A protein surface that mixes small hydrophobic groups with charges poses a double problem: a binder must cover the former closely without stripping the latter of water and leaving them unpaired. The site in this case, on a TIGR01244 family phosphatase from Hyphomicrobiales, was such a surface, an alanine-rich strand flanked by helices bearing acidic and basic side chains. The binder was a nanobody of 126 residues. All structures and outcomes described here were predicted by computation, and none was measured in an assay.

Target sequence: MFFFRGSKPSIRKIDDRCSISGQIGVDDVKAIAEAGFKAIVCSRPDNEQSGQPAFADIAREARKHGLAAAHIPVSGFLTQSQAMRFRETMDAVDGPVLVYCLSGARAASLYSTYRK

Starting nanobody: QVQLVESGGGLVQAGDSLRLSCAASGRSSRPFDMAWFRQAPGKEREFVAAIRLSSGSTYYADSVRGRFTISKDNAKNTVNLRMNSLKSEDTAIYYCAANRTYTDDSPYNPDLYDYWGQGTQVTVSS

Co-folded model of the target and the binder:
């Protein structure tokens, strides 16, 4: 556990290209960048819960730290459009990507559309 | 990061064609979209055209639709703007722009673009 202590979200590495987590906050972005991630992908729709950090705020902070950011919200089963957008994102990024949602489950499903 | 270099500007006469090119370089993150904006003296910067690099989907301002064509060269990481039937109103500095934030929003908003070229002057005389 090199990012967070206590109640902070856990990051689970899938492979060299992808790690998965639950919801992150704006204050987590600096540590994510320092750990070597090159992009953050949010698979969670905005406004699912009161107090949820908006993707725009995460993306703004990501830009300050040189990270790419993508919003590919998933609220039901995955669509071909979502899988295509995810592939576009992964193909544009050289290095490890953090993909998050509320718990990590949707993020993991989204990554499975990219894996060969 | 991403560096953008424009080329192909110049002085032409109304009715002429001109081709602008924008080369993108950088290794850690490549742009999702590339776009052209323009700014005439005393006016706000306005959207001209954009392309989503992976899909090739294109977007145009109404003022240039049917006259301008944006295209990409995947092998060279370049984006071109072919400008046909040029008018004096097309006189402006043309800027290449790129983004690293990918959303469902339309690519016409300049606030979505993190990287900008230096600009190339296009002047259309009557």
């Amino acid at each position: 556990m090199f990012f967070f202590r206590g109640s902070k979200p856990s990051i689970r590495k899938i492979d060299d290209r992808c790690s998965i987590s639950g919801q992150i906050g704006v204050d987590d972005v600096k540590a994510i960048a320092e750990a070597g991630f090159k992009a953050i992908v949010c698979s969670r729709p905005d406004n699912e819960q009161s107090g949820q950090p908006a993707f725009a705020d995460i993306a703004r902070e990501a830009r300050k730290h040189g990270l790419a950011a993508a919003h590919i919200p998933v609220s039901g089963f995955l669509t071909q459009s979502q899988a295509m957008r995810f592939r576009e994102t992964m193909d544009a990024v050289d290095g490890p990507v953090l993909v998050y949602c509320l718990s990590g489950a949707r993020a993991a499903s989204l990554y499975s559309t990219y894996r060969k | 990061q991403v560096q953008l270099v424009e080329s192909g500007g110049g002085l032409v006469q109304a009715g002429d064609s001109l081709r602008l090119s924008c080369a993108a370089s950088g290794r850690s993150s490549r742009p999702f979209d590339m776009a052209w904006f323009r700014q005439a003296p005393g006016k706000e910067r306005e959207f001209v055209a954009a392309i989503r690099l992976s899909s090739g989907s294109t977007y145009y301002a109404d003022s240039v639709r049917g006259r301008f064509t944006i295209s990409k060269d995947n092998a060279k990481n370049t984006v071109n703007l072919r400008m046909n039937s040029l008018k004096s109103e097309d006189t402006a500095i043309y800027y290449c722009a790129a983004n690293r934030t990918y959303t469902d929003d339309s690519p016409y908003n300049p606030d979505l673009y993190d990287y900008w070229g230096q600009g190339t002057q296009v002047t259309v005389s009557s």

Residues are numbered sequentially along each chain, not by an antibody scheme. In the starting model, the nanobody's CDR3 loop paired its backbone with the target's strand at A69 and H71, while CDR1 and CDR2 met the helix carrying the target's E88 and A92. In each round, a script mutated the working design, the best found up to then, and the variant was compared with it.

## Round 1: R30→A

The nanobody's R30, in CDR1, lay against the target's A92 and hydrogen-bonded to the backbone of D91 and A92. Its replacement by alanine was predicted to be strongly deleterious, and the starting design stayed. The variant could not be placed on the target with confidence, so it was unclear whether the cause lay in lost contacts or in an altered loop shape.

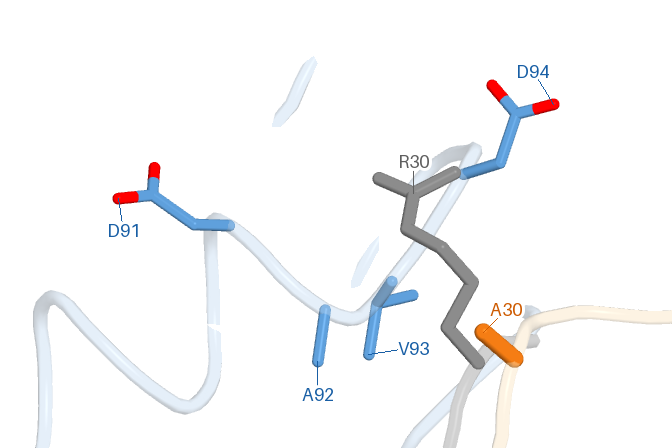
R30→A near the target's D91, A92, V93 and D94, with the old side chain gray, the new one orange and the target's residues blue. In every panel, a dashed line is a polar contact in that particular model; the text counts only contacts that most of the models share.

## Round 2: Y113→K

Y113, in CDR3, had no stable contact with the target. The lysine variant scored above the starting design and became the working design. K113 made no lasting contact either, so the interface offered no explanation for the gain.

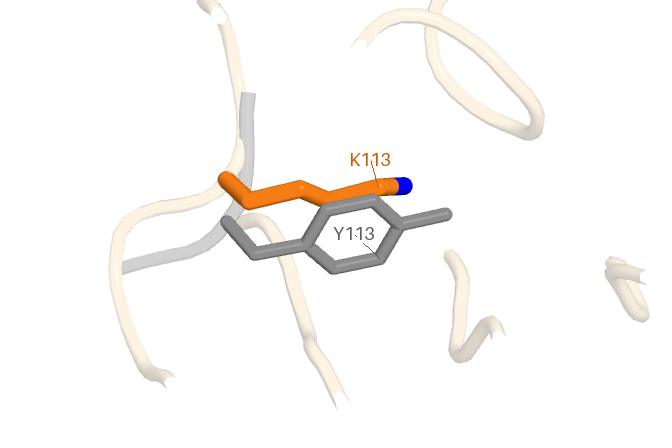
Y113→K, with no target residue near enough to be drawn.

## Round 3: S55→N and Y102→W

S55, in CDR2, hydrogen-bonded to the target's E88. So did Y102, in CDR3, which also rested on the target's A70 and R85 and paired its backbone with A69 and H71. The double mutant was predicted to bind much more weakly and was discarded.

N55 kept the bond to E88, whereas W102 lost it, though it preserved the backbone pairing and reached the target's I72. Tryptophan is bulkier than tyrosine and lacks its hydroxyl, which may have mattered, but the two mutations could not be judged separately.

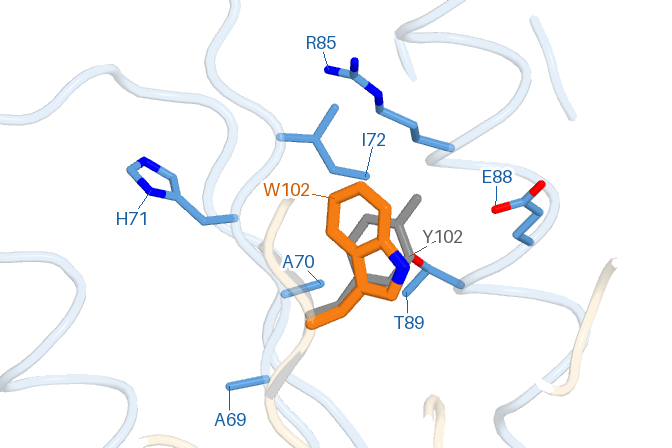
Y102→W among the target's A69, A70, H71, I72, R85, E88 and T89.

## Round 4: S54→V

S54, in CDR2, touched only the target's E88. Valine here was predicted to be beneficial and was carried forward. V54 extended the contact to the target's D91 and A92, and the nanobody's Y102 gained packing against E88 and T89. A branched hydrocarbon probably covered the helix's methyl and methylene groups better than a small hydroxyl could.

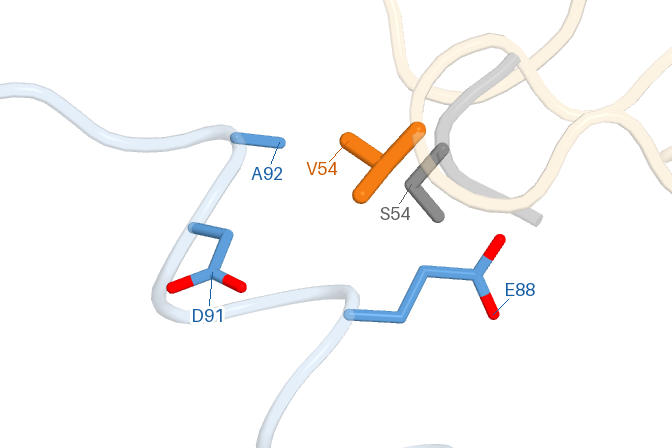
S54→V beside the target's E88, D91 and A92.

## Round 5: S55→T

The nanobody's S55, hydrogen-bonded to the target's E88, was given an extra methyl group. The variant scored below the working design and was dropped. T55 touched E88 without bonding to it, while the nanobody's V54 lost its packing on E88, and Y102 its packing on E88 and T89. Branching may have turned the hydroxyl away and crowded the neighbors.

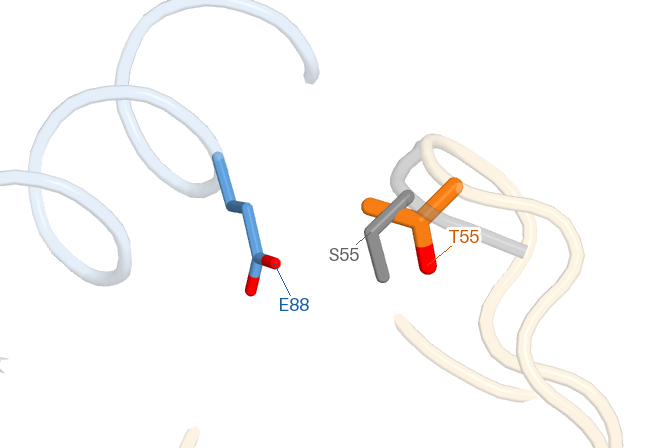
S55→T next to the target's E88.

## Round 6: R30→G and T101→I

By this stage the nanobody's R30 only grazed the target's D91 and A92, while T101, in CDR3, rested on the target's F55. With glycine and isoleucine in their places, the nanobody was predicted to bind more tightly, and both mutations were kept.

I101 touched the target's A59 as well as F55, a sensible setting for a larger hydrophobic group. G30 brushed A68, A92 and V93. Neither mutation could be credited alone, but arginine at position 30 was evidently dispensable in this background, despite the result with alanine in round 1.

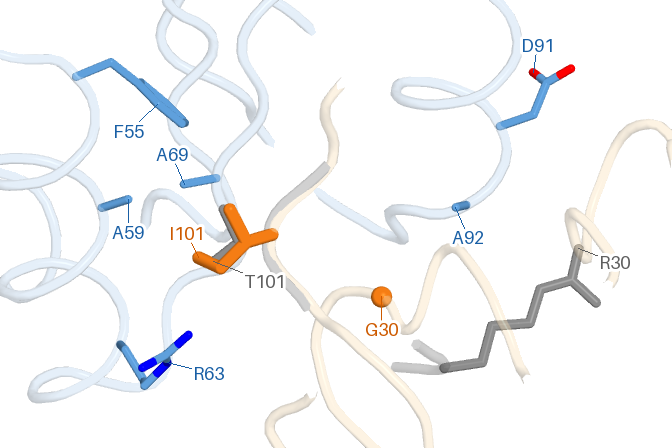
T101→I and R30→G, with the target's F55, A59, R63, A69, D91 and A92.

## Round 7: P31→I

P31, in CDR1, made only glancing contact with the target's A92. The isoleucine variant scored above the working design and replaced it. I31 touched A92 just as lightly, but the nanobody's S29 gained a hydrogen bond to the backbone of the target's D94, and G30 a backbone bond with A92. Removing proline's ring probably let the loop settle against the target.

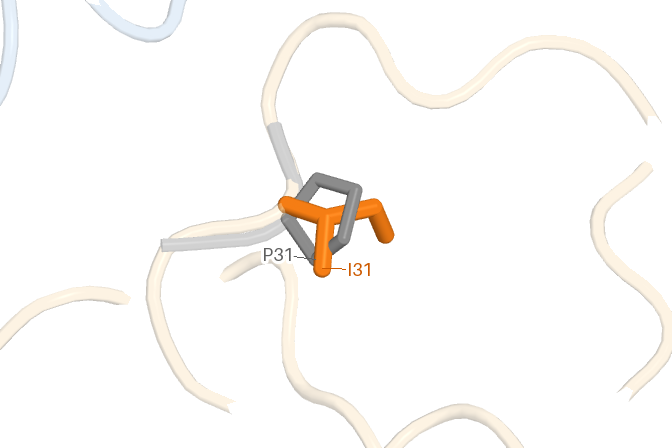
P31→I, with no target residue close enough to appear.

## Round 8: F32→R and R100→I

F32, in CDR1, sat on a patch formed by the target's A68, T89, A92 and V93. R100, in CDR3, lay over the target's A68 and hydrogen-bonded to the backbone of G66 and A69. Mutating both was predicted to be severely deleterious, and the working design stood.

No reliable binding pose emerged. Arginine would bring a charge onto a largely nonpolar patch, and isoleucine has no side-chain donor to offer G66, so either could have been responsible.

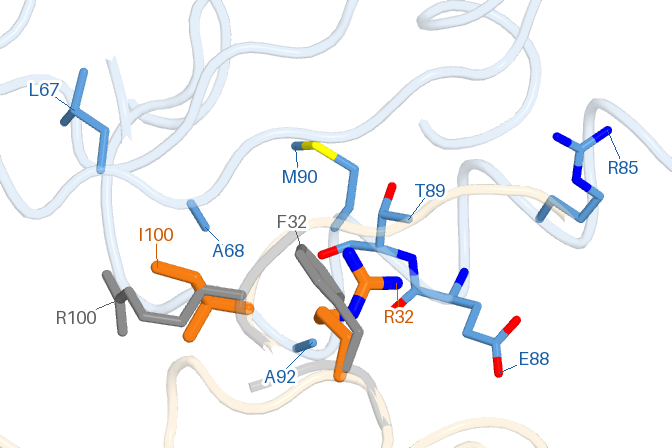
F32→R and R100→I, laid onto the earlier design's pose, with the target's L67, A68, R85, E88, T89, M90 and A92.

## Round 9: S57→R and K113→M

Neither S57, in CDR2, nor K113, in CDR3, had a persistent contact with the target. The pair of mutations was predicted to be neutral and was not adopted. R57 and M113 likewise stayed clear of the target. The nanobody's I101 lost its packing on the target's F55 and A59 without evident cost, a reason for caution in crediting that contact.

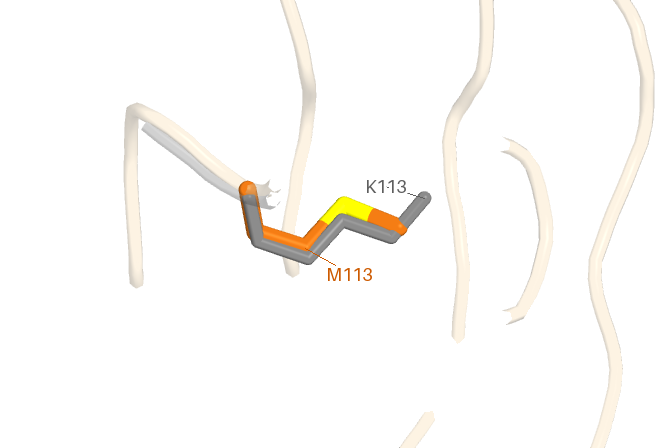
K113→M, with no target residue within drawing range.

## Round 10: F32→L

The nanobody's F32, spanning the target's A68, T89, A92 and V93, was exchanged for leucine. This variant scored far below the working design and was set aside. L32 reached only A92, and in CDR2 the packing against the target's E88 passed from R52 to S55. Hydrophobicity alone seemed insufficient: the patch apparently needed the breadth of the ring.

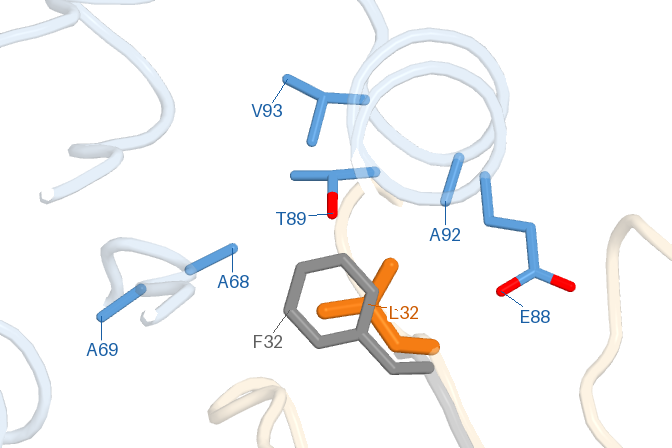
F32→L facing the target's A68, A69, E88, T89, A92 and V93.

## Round 11: F32→D

The same ring, on the same patch, was next replaced by aspartate. Predicted binding was far weaker, and F32 was retained. The model yielded no trustworthy arrangement of the complex. A short carboxylate would cover little of the patch and be costly to bury, consistent with the need for a broad nonpolar group.

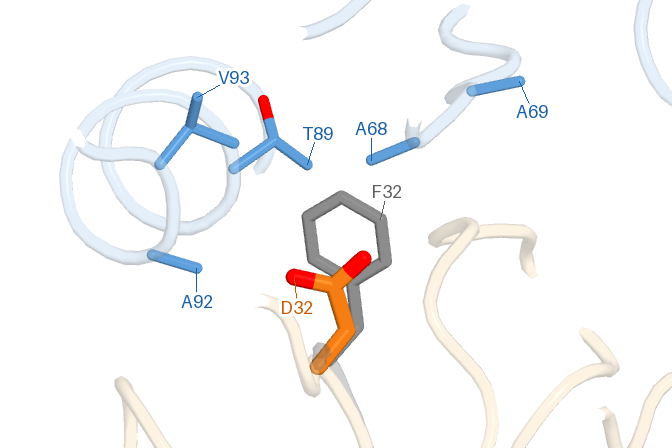
F32→D, superposed on the earlier design's pose, with the target's A68, A69, T89, A92 and V93.

## Round 12: I101→V

The nanobody's I101, which rested on the target's F55 and A59, was shortened by one carbon. The variant scored about level with the working design, which kept isoleucine.

V101 held the same contacts and added the target's R63, and the nanobody's T103 came to rest on the target's F55. Meanwhile R100 lost its bond to the target's G66, and L112 and D114 each loosened their contact with R63. These gains and losses may have offset one another.

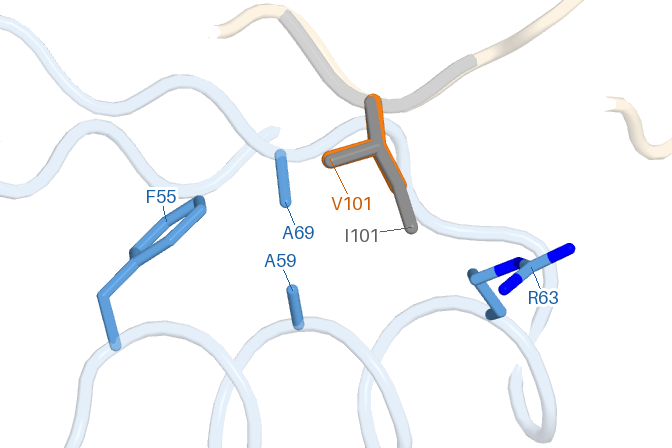
I101→V near the target's F55, A59, R63 and A69.

## Round 13: G30→P and L112→I

Both old residues acted through their backbones, G30 hydrogen-bonding with the target's A92 and L112, in CDR3, with its R63. Together the mutations were predicted to be deleterious, and neither was kept.

P30 lay against the target's A68 and V93, but its bond to A92 was gone, as was that from the nanobody's S29 to D94. I112 scarcely reached R63. New contacts from the nanobody's R100 to R63 and G66, and from I101 to A69, did not compensate. Proline's rigidity and lack of an amide hydrogen could explain the CDR1 losses, though its share of the outcome was not isolated.

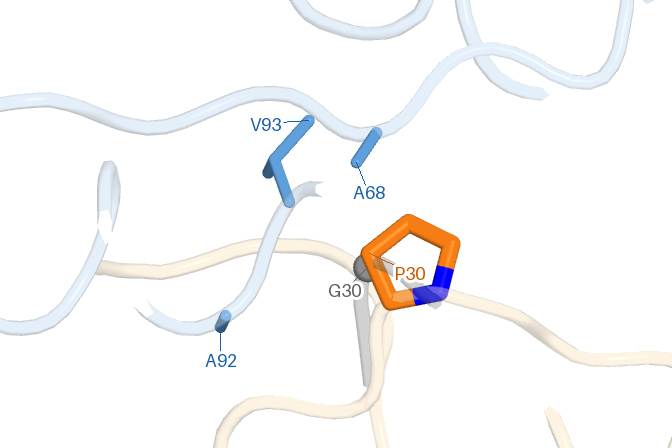
G30→P beside the target's A68, A92 and V93.

## Round 14: R100→K

The nanobody's R100 covered the target's A68 and bonded to the backbone of G66 and A69. Lysine was predicted to be neutral, so arginine remained. K100 reproduced all these contacts, and the nanobody's T103 gained one with the target's F55. A long aliphatic stem ending in a hydrogen-bond donor appeared to suffice.

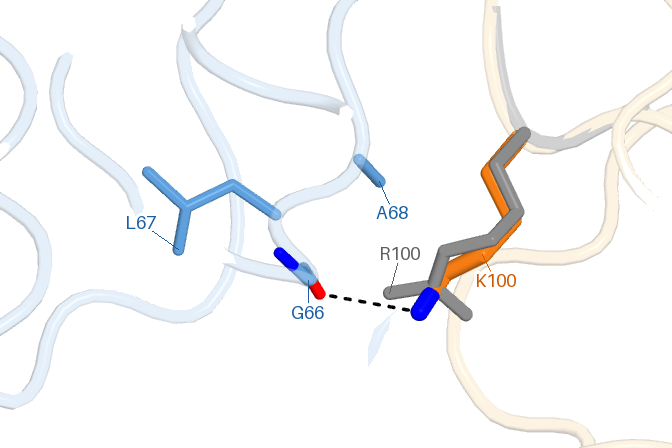
R100→K alongside the target's G66, L67 and A68.

## Round 15: Y102→Q

The nanobody's Y102 packed against the target's A70, R85, E88 and T89, hydrogen-bonded to E88, and paired with the strand at A69 and H71. With glutamine there, the design was predicted to bind more weakly, and tyrosine stayed.

Q102 kept the strand pairing and the A70 contact and hydrogen-bonded to T89, but no longer touched R85 or E88. The nanobody's R52 lost its salt bridge and packing with E88 and lay near the like-charged R85, while S55 gained packing on E88. Since tryptophan had also preserved the backbone pairing, tyrosine's value probably lay in combining a ring with a hydroxyl placed to meet E88.

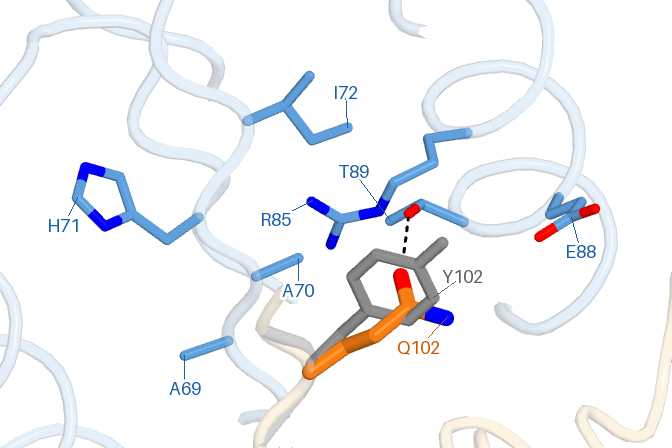
Y102→Q among the target's A69, A70, H71, I72, R85, E88 and T89.

## Round 16: S55→T

Threonine was tried again at the nanobody's S55, which now hydrogen-bonded to the target's E88 through both backbone and side chain. The variant scored below the working design and was rejected. T55 merely rested against E88, its hydrogen bonds lost, reinforcing the inference that branching disturbed their geometry.

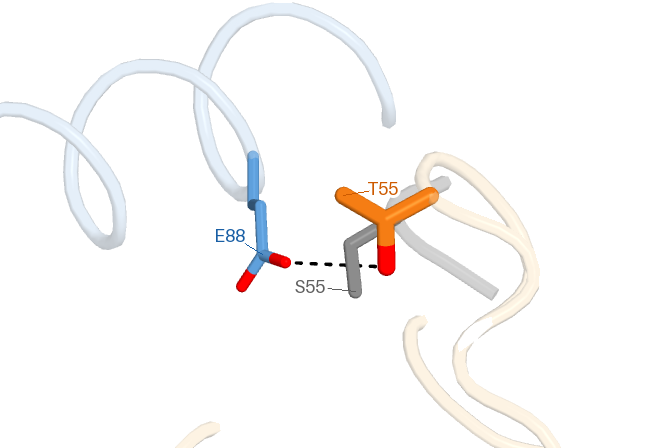
S55→T in the later working design, with the target's E88.

## The resulting design

The best design was the one reached in round 7, carrying R30→G, P31→I, S54→V, T101→I and Y113→K. It scored far above the starting nanobody, and its interface was predicted with confidence.

Final nanobody: QVQLVESGGGLVQAGDSLRLSCAASGRSSGIFDMAWFRQAPGKEREFVAAIRLVSGSTYYADSVRGRFTISKDNAKNTVNLRMNSLKSEDTAIYYCAANRIYTDDSPYNPDLKDYWGQGTQVTVSS

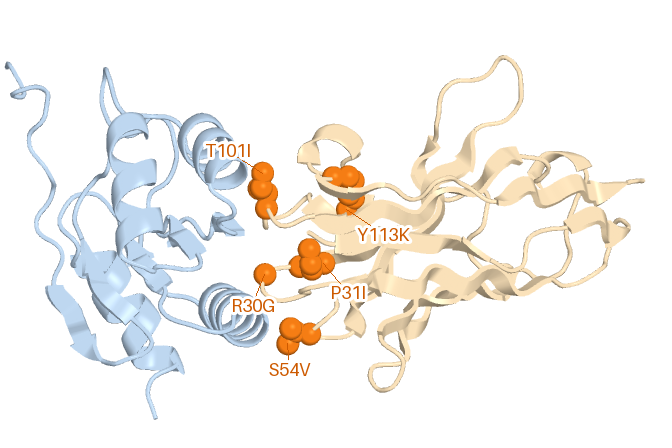
The whole final complex, with the target pale blue, the nanobody pale orange and the side chains that differ from the start as orange spheres.

The predictions favored an interface built on two aromatic residues of the nanobody: phenylalanine at 32, covering the target's A68, T89, A92 and V93, and tyrosine at 102, pairing with the target's strand and bonding to E88. Around that glutamate they favored an unbranched serine at 55 and a small hydrophobic valine at 54, with the nanobody's R52 supplying a salt bridge. Position 100 accepted arginine or lysine, and 101 isoleucine or valine. In CDR1, glycine at 30 followed by isoleucine at 31 went with backbone hydrogen bonds to the target's A92 and D94. The nanobody's D104 and D114 formed modelled salt bridges with the target's R85 and R63, though neither was tested by mutation.

The predictions disfavored smaller or charged side chains at 32, threonine at 55 and glutamine at 102. Proline at 31 was better removed, and proline at 30 and tryptophan at 102 were suspect, although each was tried only alongside another mutation.